User: A lysine projects from a helix of the SKP1-like protein of Dioscorea cayennensis subsp. rotundata, just where this nanobody is modelled to sit.

Target: MEQARKVMIKIRSSDGMEYQVEEQTMVQQSAFVQELLKSPNARENGITIPNVNTNILAKVLNYCEKHAETADKVELESWDAKFIDVENHILYDLIMAAETFLISSLLDLCSRKFAELIKGLTADEIRNNFHIQNDFTPEEMESVRKENMWEF

Starting nanobody: QVQLVESGGGLVQAGGSLRLSCAASGSTSGIFAYGWYRQAPGKQRELVAVIVFRRVTEYADSVEGRSTISSDNAKNTVYLQLSSLKPEDTAVYYCNALALSFGGDPEVYAYWGQGTQVTVSS

Backbone model:
């Protein structure tokens, strides 16, 4: 272990917090980081992750480190279950971060948690728990049309 | 705005199979999950299957082992394959899509299709 040198890289949250993390850990887990590290600038100056705040970045980095250091699948399954036992708004942020980082295993974990939440809800209940739009009034339909017109 | 259009329903004999399709159009970039729900006469709309990020699937117990949900991202289309159909599978089947908004606090928007009738004769 002492004979192997750790290469560290800098990763910054969108709100400016900087972390030093082992390159191998991040390249193993994140296809986004793997791709960016083909650039000398990213290796030299670090990587700023768009739209991932410090709280969420810390969770993502903890996930990546735990998954890189742990081989026992039973231990990892137990850890993952505790890791994803979070409030809904954190779950949404983790989904967005997992997609940004292209971390397949984290996206799968978040997706399974989200699928469980959906399976436990009726169609009527989904609207209240996730700010889901259903049965619009005429005024609400007009507002939704205006909001979505900009996606052209 | 996302529009969902279901197709593939119809009349089928018990033991038969159907493949339902749901085509999504409009501003589909934020969609992260698709679902199939069904509503039999006099009953509440219930989940049949859901696919999240084109990878993770979940099924209602009543159709486990007899159904497969899948997606074709290039066509913005999701499918539900039903086999070994029973008269109790008779219902209007609805496609559902869940999308995340981009910007501000994340919000989830639900979109529903108008449904396609599946009728299973004994």
């Amino acid at each position: 272990m002492e004979q192997a040198r750790k290469v560290m890289i800098k990763i910054r949250s969108s709100d400016g917090m900087e972390y030093q993390v082992e390159e191998q850990t991040m390249v193993q887990q994140s296809a986004f980081v793997q791709e960016l590290l083909k650039s000398p600038n990213a290796r030299e100056n670090g990587i700023t992750i768009p739209n991932v705040n410090t709280n969420i970045l810390a969770k993502v980095l903890n996930y990546c480190e735990k998954h890189a250091e742990t081989a026992d699948k039973v231990e990892l399954e137990s850890w993952d279950a505790k890791f994803i036992d979070v409030e809904n708004h954190i779950l949404y942020d983790l989904i967005m971060a997992a997609e940004t980082f292209l971390i397949s295993s984290l996206l799968d974990l978040c997706s399974r948690k989200f699928a469980e939440l959906i399976k436990g809800l009726t169609a009527d209940e989904i609207r209240n728990n996730f700010h889901i739009q259903n049965d619009f009034t005429p005024e609400e339909m007009e507002s939704v049309r205006k909001e979505n017109m900009w996606e052209f | 705005q996302v529009q969902l259009v279901e197709s593939g329903g119809g009349l089928v004999q018990a033991g038969g199979s159907l493949r339902l399709s749901c085509a999504a159009s409009g501003s589909t970039s934020g969609i992260f999950a698709y679902g199939w729900y069904r509503q039999a006469p006099g009953k509440q709309r219930e989940l049949v299957a859901v696919i999240v990020f084109r990878r993770v699937t979940e099924y209602a117990d009543s159709v486990e082992g007899r159904s497969t949900i899948s997606s074709d991202n290039a066509k913005n289309t999701v499918y539900l394959q039903l086999s070994s159909l029973k008269p109790e599978d008779t219902a209007v089947y609805y496609c559902n899509a869940l999308a995340l908004s981009f910007g501000g606090d994340p919000e989830v928007y639900a979109y529903w299709g108008q449904g396609t009738q599946v009728t299973v004769s004994s």

What surrounds that lysine?

Expert: It is target K119, numbering each chain sequentially rather than by an antibody scheme. Binder E58 forms a salt bridge with it, the Y59 backbone accepts its hydrogen bond, and L47 rests against it. Nearby, the binder's CDR loops cover nonpolar target residues I95, F114, I118 and F130. All structures and outcomes here are computed predictions, untested by experiment.

User: How does a candidate with L100→V/A110→V fare?

Expert: It ranks lower than the start. Neither CDR3 residue has a steady target contact beforehand, and the candidate cannot be placed reliably, so contacts do not explain the drop.

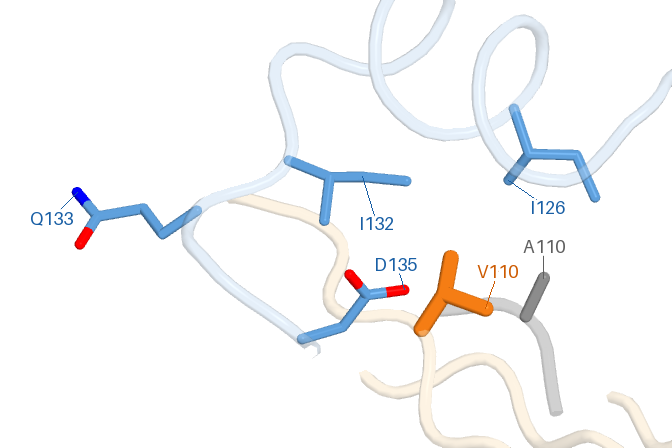
Binder A110→V near target I126, I132 and Q133, with the old side chain gray, the new one orange and target residues blue. These views use one predicted model apiece and draw its polar contacts as dashes; the discussion ignores those that don't recur across predictions.

User: What about V52→L/F53→L in CDR2?

Expert: Computed binding goes down. Binder V52 lies against target S111 and A115, and binder F53 against target I95. Leucine keeps both positions nonpolar but changes their shape, which may spoil the fit, though the new arrangement is uncertain.

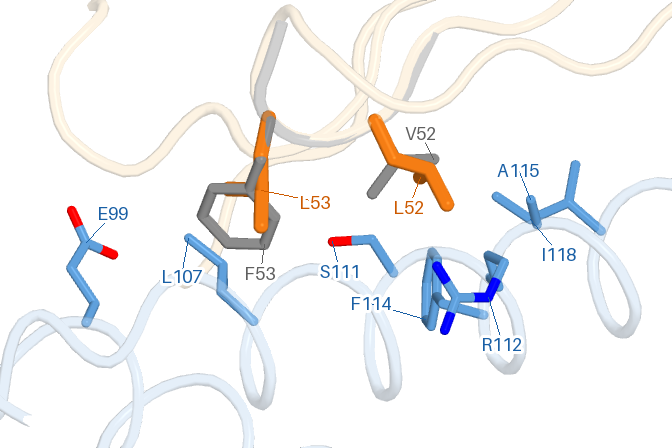
Binder V52→L/F53→L, overlaid on the earlier pose beside target L107, S111 and A115.

User: And F32→I/V50→I/R55→Y/Y109→T?

Expert: Predicted affinity is lower. Originally, binder F32 and V50 touch target F114 and I118 respectively, binder R55 pairs with target D108, and binder Y109 has no steady partner. Losing a ring or a charge could matter, but there is no dependable pose and no swap is isolated.

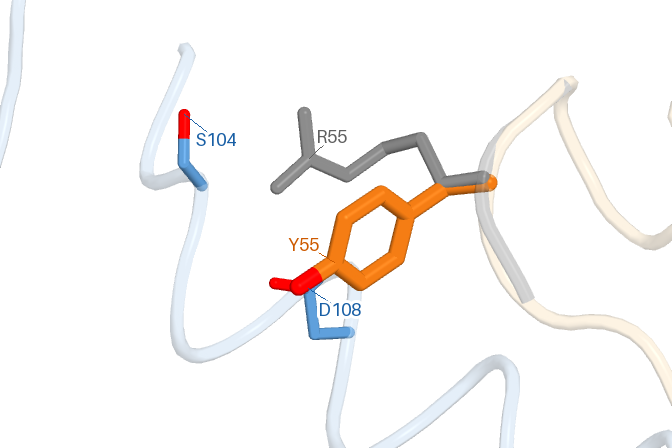
Binder R55→Y, overlaid on the earlier pose beside target S104 and D108.

User: What does R55→K/L100→N/F102→A/A110→K do?

Expert: It is predicted to impair binding greatly. Of these residues, only R55 has a steady contact, its salt bridge to target D108. Lysine keeps that charge, and the candidate's placement is unresolved, so the contacts leave this large loss unexplained.

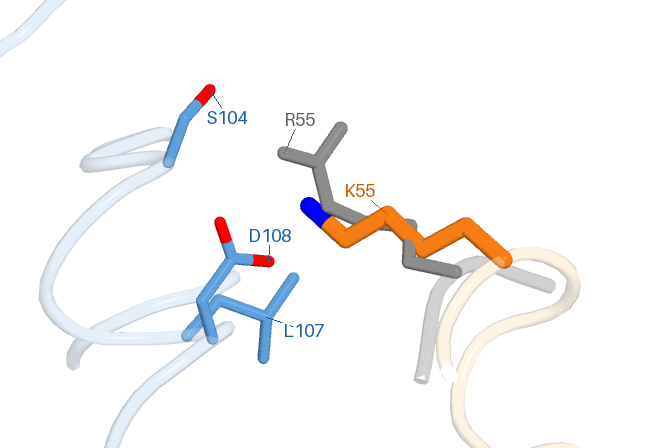
Binder R55→K, overlaid on the earlier pose near target S104, L107 and D108.

User: Suppose the swaps are S27→A/E58→L.

Expert: That is expected to be a weaker binder. Binder S27 has no steady contact, while E58 meets target A115 and K119. Leucine cannot pair with the lysine's charge, a plausible cost, although no reliable pose confirms it.

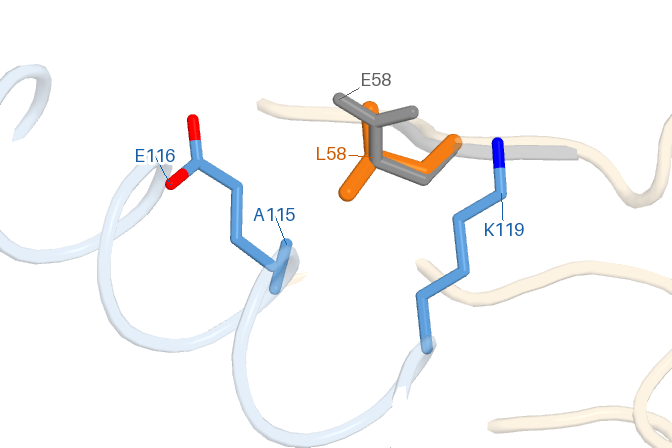
Binder E58→L, overlaid on the earlier pose beside target A115, E116 and K119.

User: How about R54→G/P106→V?

Expert: It ranks lower, so the start remains the working design. Neither original residue engages the target steadily, and the new pose is uncertain. Contacts offer no explanation, though adding glycine and removing proline can both loosen loops.

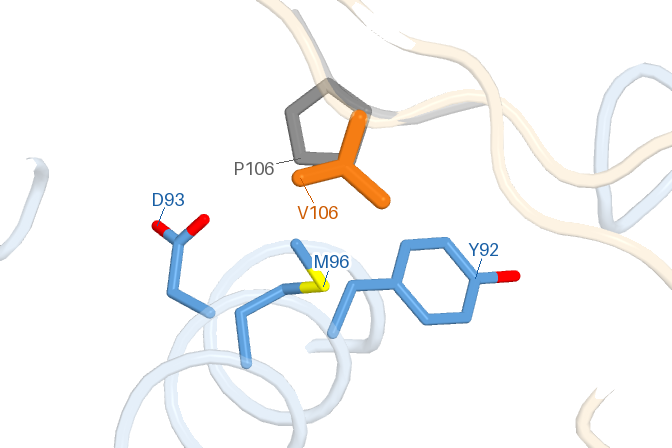
Binder P106→V, overlaid on the earlier pose near target Y92, D93 and M96.

User: What happens with F53→G/L98→I?

Expert: Computed binding goes up sharply, and this becomes the working design. In CDR2, position 53 gives up target I95 and now just grazes target S111. In CDR3, L98 touches only target I118, whereas I98 also reaches target F114 and F130. The pose shifts, and binder F32 gains target I95, L107 and S111. Removing one ring may let another settle onto the nonpolar patch, while isoleucine may fit it better, but the swaps cannot be credited separately.

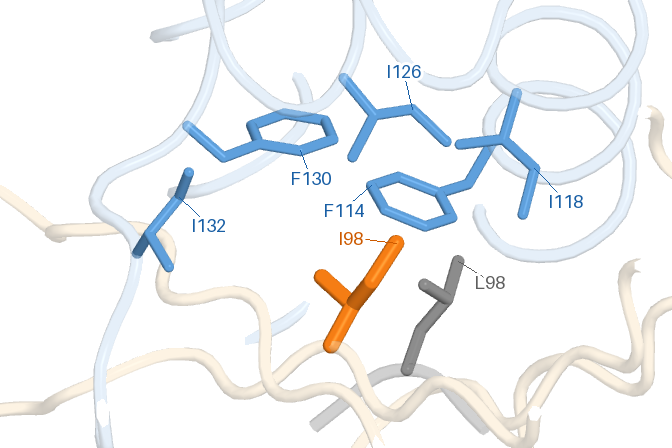
Binder L98→I among target F114, I118 and F130.

User: From there, what does F32→T/V56→A do?

Expert: Predicted affinity is far lower. The binder adopts a different pose, in which T32 keeps target F114 but loses I95, L107 and S111. Binder position 56 trades target S111 and R112 for L107. The smaller side chains probably cover this helical surface less well.

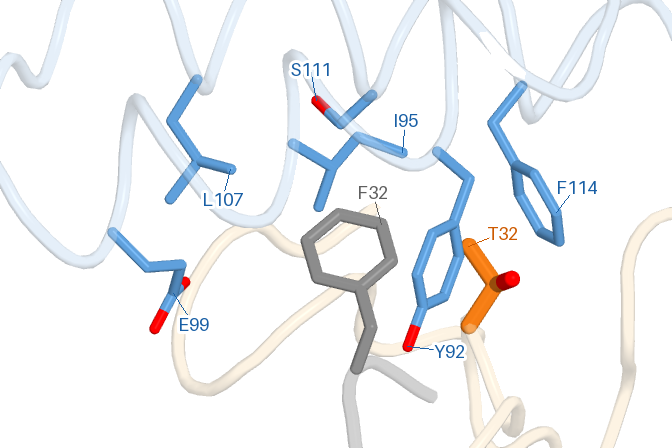
Binder F32→T beside target I95, L107, S111 and F114.

User: And V50→M/V56→S/S101→I/Y111→Q?

Expert: This candidate ranks far lower. In the working design, V50 meets target I118, V56 meets target S111 and R112, S101 brushes target M96, and Y111 lies along target Q133 and N134. Several packing surfaces change together, and without a trustworthy pose the cause stays open.

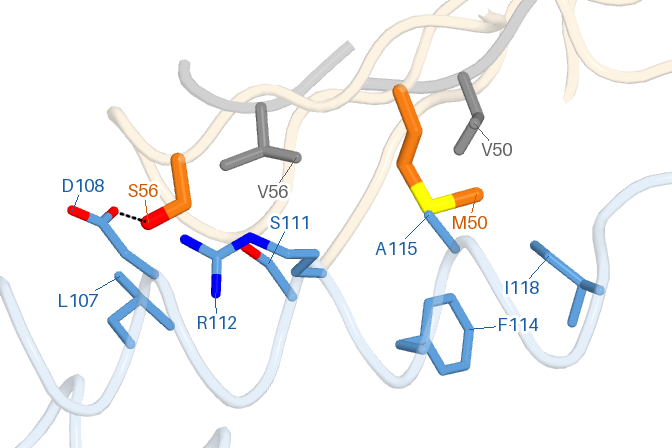
Binder V50→M/V56→S near target S111, R112 and I118.

User: What about G30→R/P106→V?

Expert: The pair is predicted to improve binding, and both swaps carry forward. In CDR1, G30 has no steady contact, while R30 lightly touches target M96. Binder P106 by now rests on target Y92, D93 and M96, and valine keeps those partners. The pose shifts, bringing binder F102 against target N51. P106→V also appears in an earlier, lower-ranking candidate, so the gain may depend on the arginine or the changed surroundings.

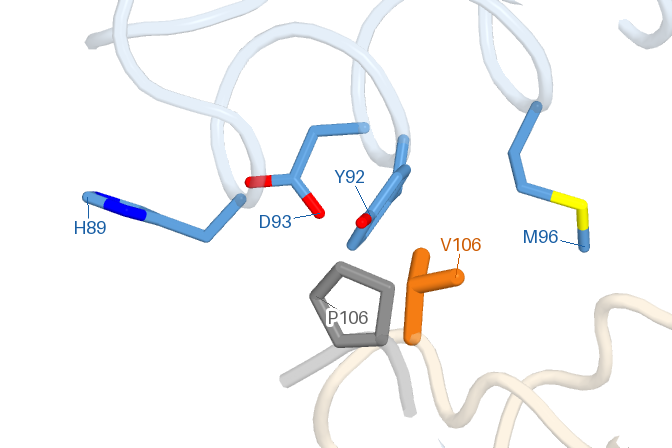
Binder P106→V beside target Y92, D93 and M96.

User: How does G53→N/R55→G/S101→I/E107→K compare?

Expert: It ranks higher and becomes the working design. Where glycine only grazes target S111, binder N53 hydrogen-bonds to it and lies against target W150. Binder G55 gives up the salt bridge to target D108 and skims target E151 and F152.

In CDR3, position 101 leaves its faint contact with target M96 to nestle against target F136, E140 and V144. Binder K107 still touches target H131, losing the hydrogen bond there but gaining a salt bridge to target E140. As the pose shifts, binder R30 reaches target V144 and pairs with target E147. Positive charges beside a nonpolar side chain plausibly suit this acidic, partly hydrophobic stretch. Still, no swap is isolated, and S101→I also belongs to an earlier candidate that ranks far lower.

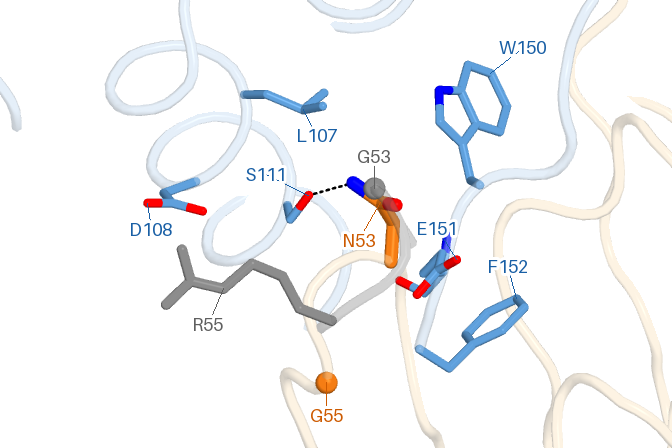
Binder G53→N/R55→G near target D108, S111, W150, E151 and F152.

User: What follows from R30→S/F32→L?

Expert: Computed binding goes down. Binder R30 bridges to target E99 and E147 and touches V144 and W150, while serine holds none of them. Binder L32 keeps target I95 and F114 but loses S111 and W150. In the shifted pose, binder N53 also leaves target W150. Lost charge pairing and a less covered tryptophan may both contribute.

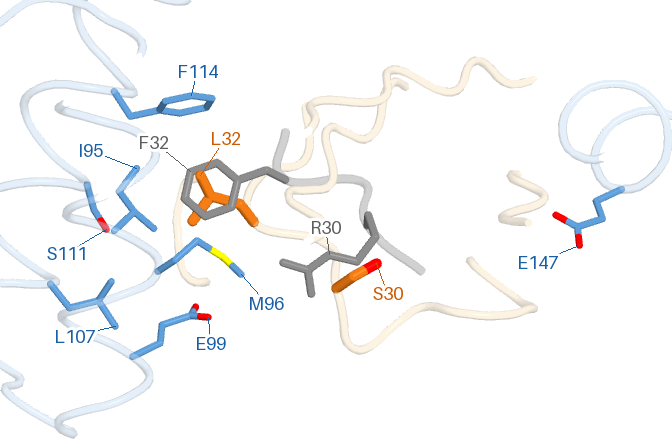
Binder R30→S/F32→L near target I95, E99, F114 and E147.

User: And I31→T/Y59→L/N96→D/A110→P?

Expert: That is expected to be a much weaker binder. Binder A110 touches target F130 and shares a backbone hydrogen bond with target H131. Proline, which has no backbone NH to donate, sits against target N134 instead. Binder L59 loses the hydrogen bond to target K119, T31 loses faint contacts with target W150 and F152, and position 96 brushes target R127 instead of I126. The pose shifts too, taking binder R30 and F32 off target W150. The missing backbone bonds are plausible contributors.

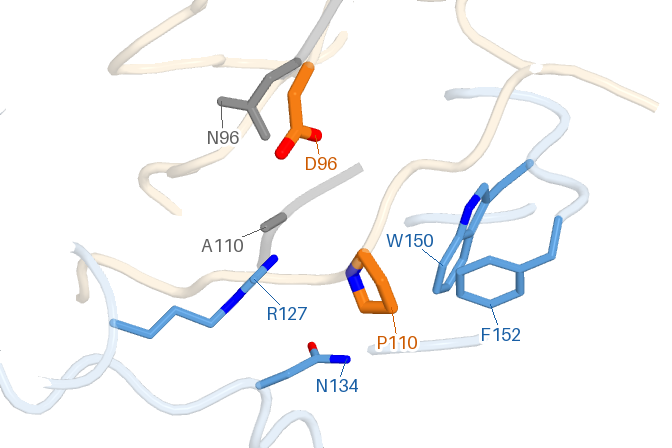
Binder N96→D/A110→P near target R127 and N134, with the old binder overlaid on the new pose.

User: What does I98→V/L100→F give?

Expert: Predicted affinity is much lower. Binder I98 sits among target F114, I118 and F130, with binder L100 against target I95. Valine may leave a gap and phenylalanine may crowd its neighbours, but the candidate's placement is too uncertain to tell.

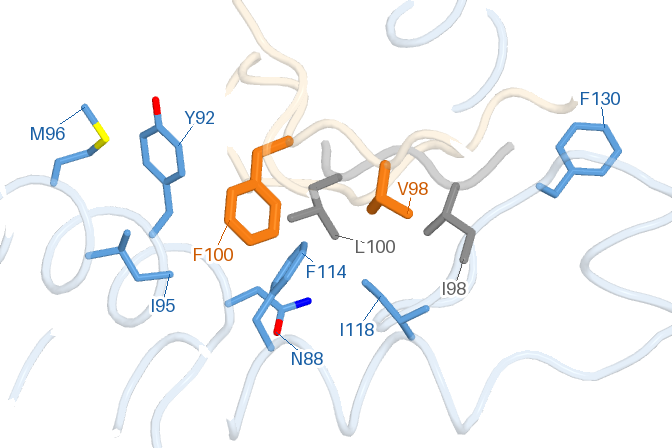
Binder I98→V/L100→F near target I95, F114, I118 and F130.

User: How about I101→N/V106→I?

Expert: It ranks far lower. Binder position 101 leaves target F136, E140 and V144 for a glancing contact with M96. Binder position 106 moves from target Y92, D93 and M96 to H131, and the shift separates binder R30 from target V144 and E147. Polar asparagine probably suits the patch around target F136 poorly, though added bulk at binder 106 may also matter.

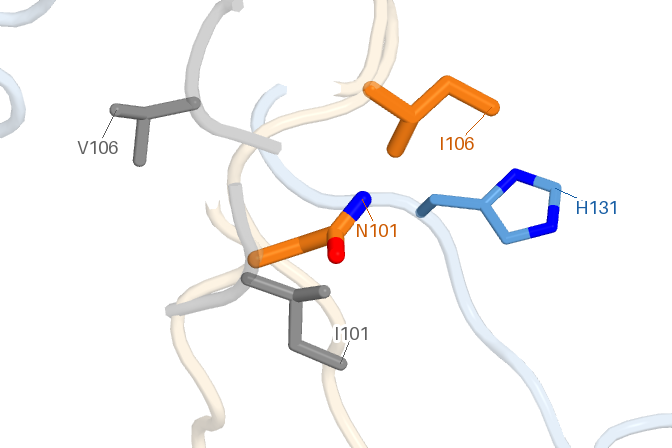
Binder I101→N/V106→I near target H131, with the old binder overlaid on the new pose.

User: And F32→W/G55→W/G103→L/V106→E?

Expert: Computed binding goes down steeply. Binder W32 keeps target I95, S111 and F114 but exchanges W150 for L107. Binder position 55 skims target D108 instead of E151 and F152, and binder 103 goes from brushing target E139 and E140 to resting on F136 and V144. Binder E106 leaves target Y92, D93 and M96 and only grazes H131, perhaps repelled by the aspartate. The pose shifts, and binder R30 again loses target V144 and E147.

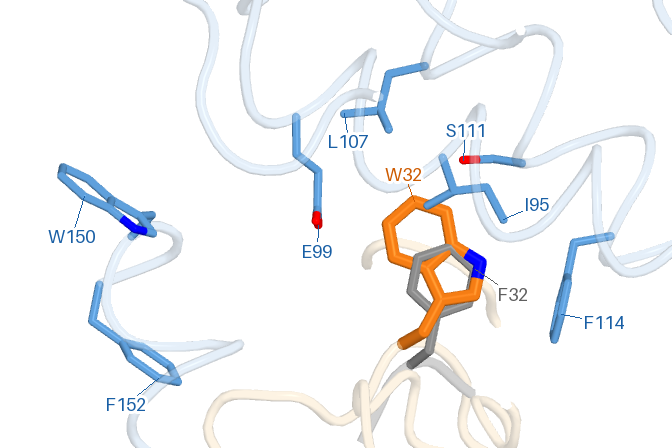
Binder F32→W among target I95, L107, S111, F114 and W150.

User: Which design ranks highest overall?

Expert: The one carrying G30→R/F53→N/R55→G/L98→I/S101→I/P106→V/E107→K. It ranks far higher than the start, and its interface is predicted with confidence.

Its sequence: QVQLVESGGGLVQAGGSLRLSCAASGSTSRIFAYGWYRQAPGKQRELVAVIVNRGVTEYADSVEGRSTISSDNAKNTVYLQLSSLKPEDTAVYYCNAIALIFGGDVKVYAYWGQGTQVTVSS

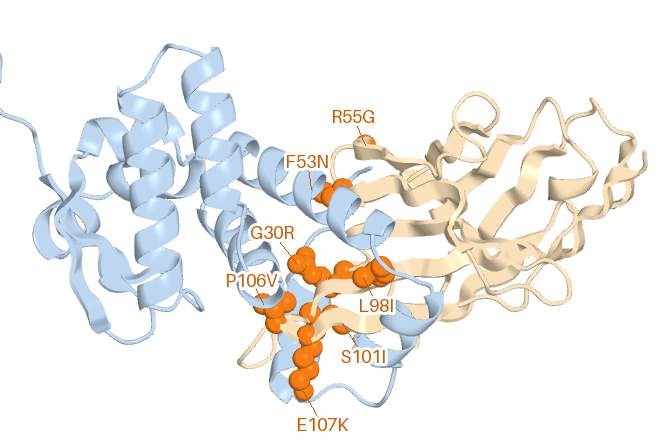
The whole final complex, with the target pale blue, the binder pale orange and side chains that differ from the start as orange spheres.

User: What does this target want from a binder?

Expert: The predictions favor a closely fitted nonpolar core, with binder F32, I98 and L100 covering target I95, F114, I118 and F130. Beside it, they favor compact CDR2 side chains: valines at 50, 52 and 56, and asparagine or glycine at 53. In CDR3, they favor nonpolar I101 against target F136 and V144, and V106 against target Y92 and M96.

Around the rim, they favor complementary charges: binder R30 with target E99 and E147, binder K107 with target E140, and binder E58 and D61 with target K119. The best design also has backbone hydrogen bonds between binder A110 and target H131, and between binder Y59 and target K119.

They disfavor shrinking or enlarging binder F32, trimming I98, removing the charge at 30 or 58, and placing asparagine at 101, glutamate at 106 or proline at 110. Because every candidate combines swaps, these preferences are inferred from groups and may depend on their neighbours.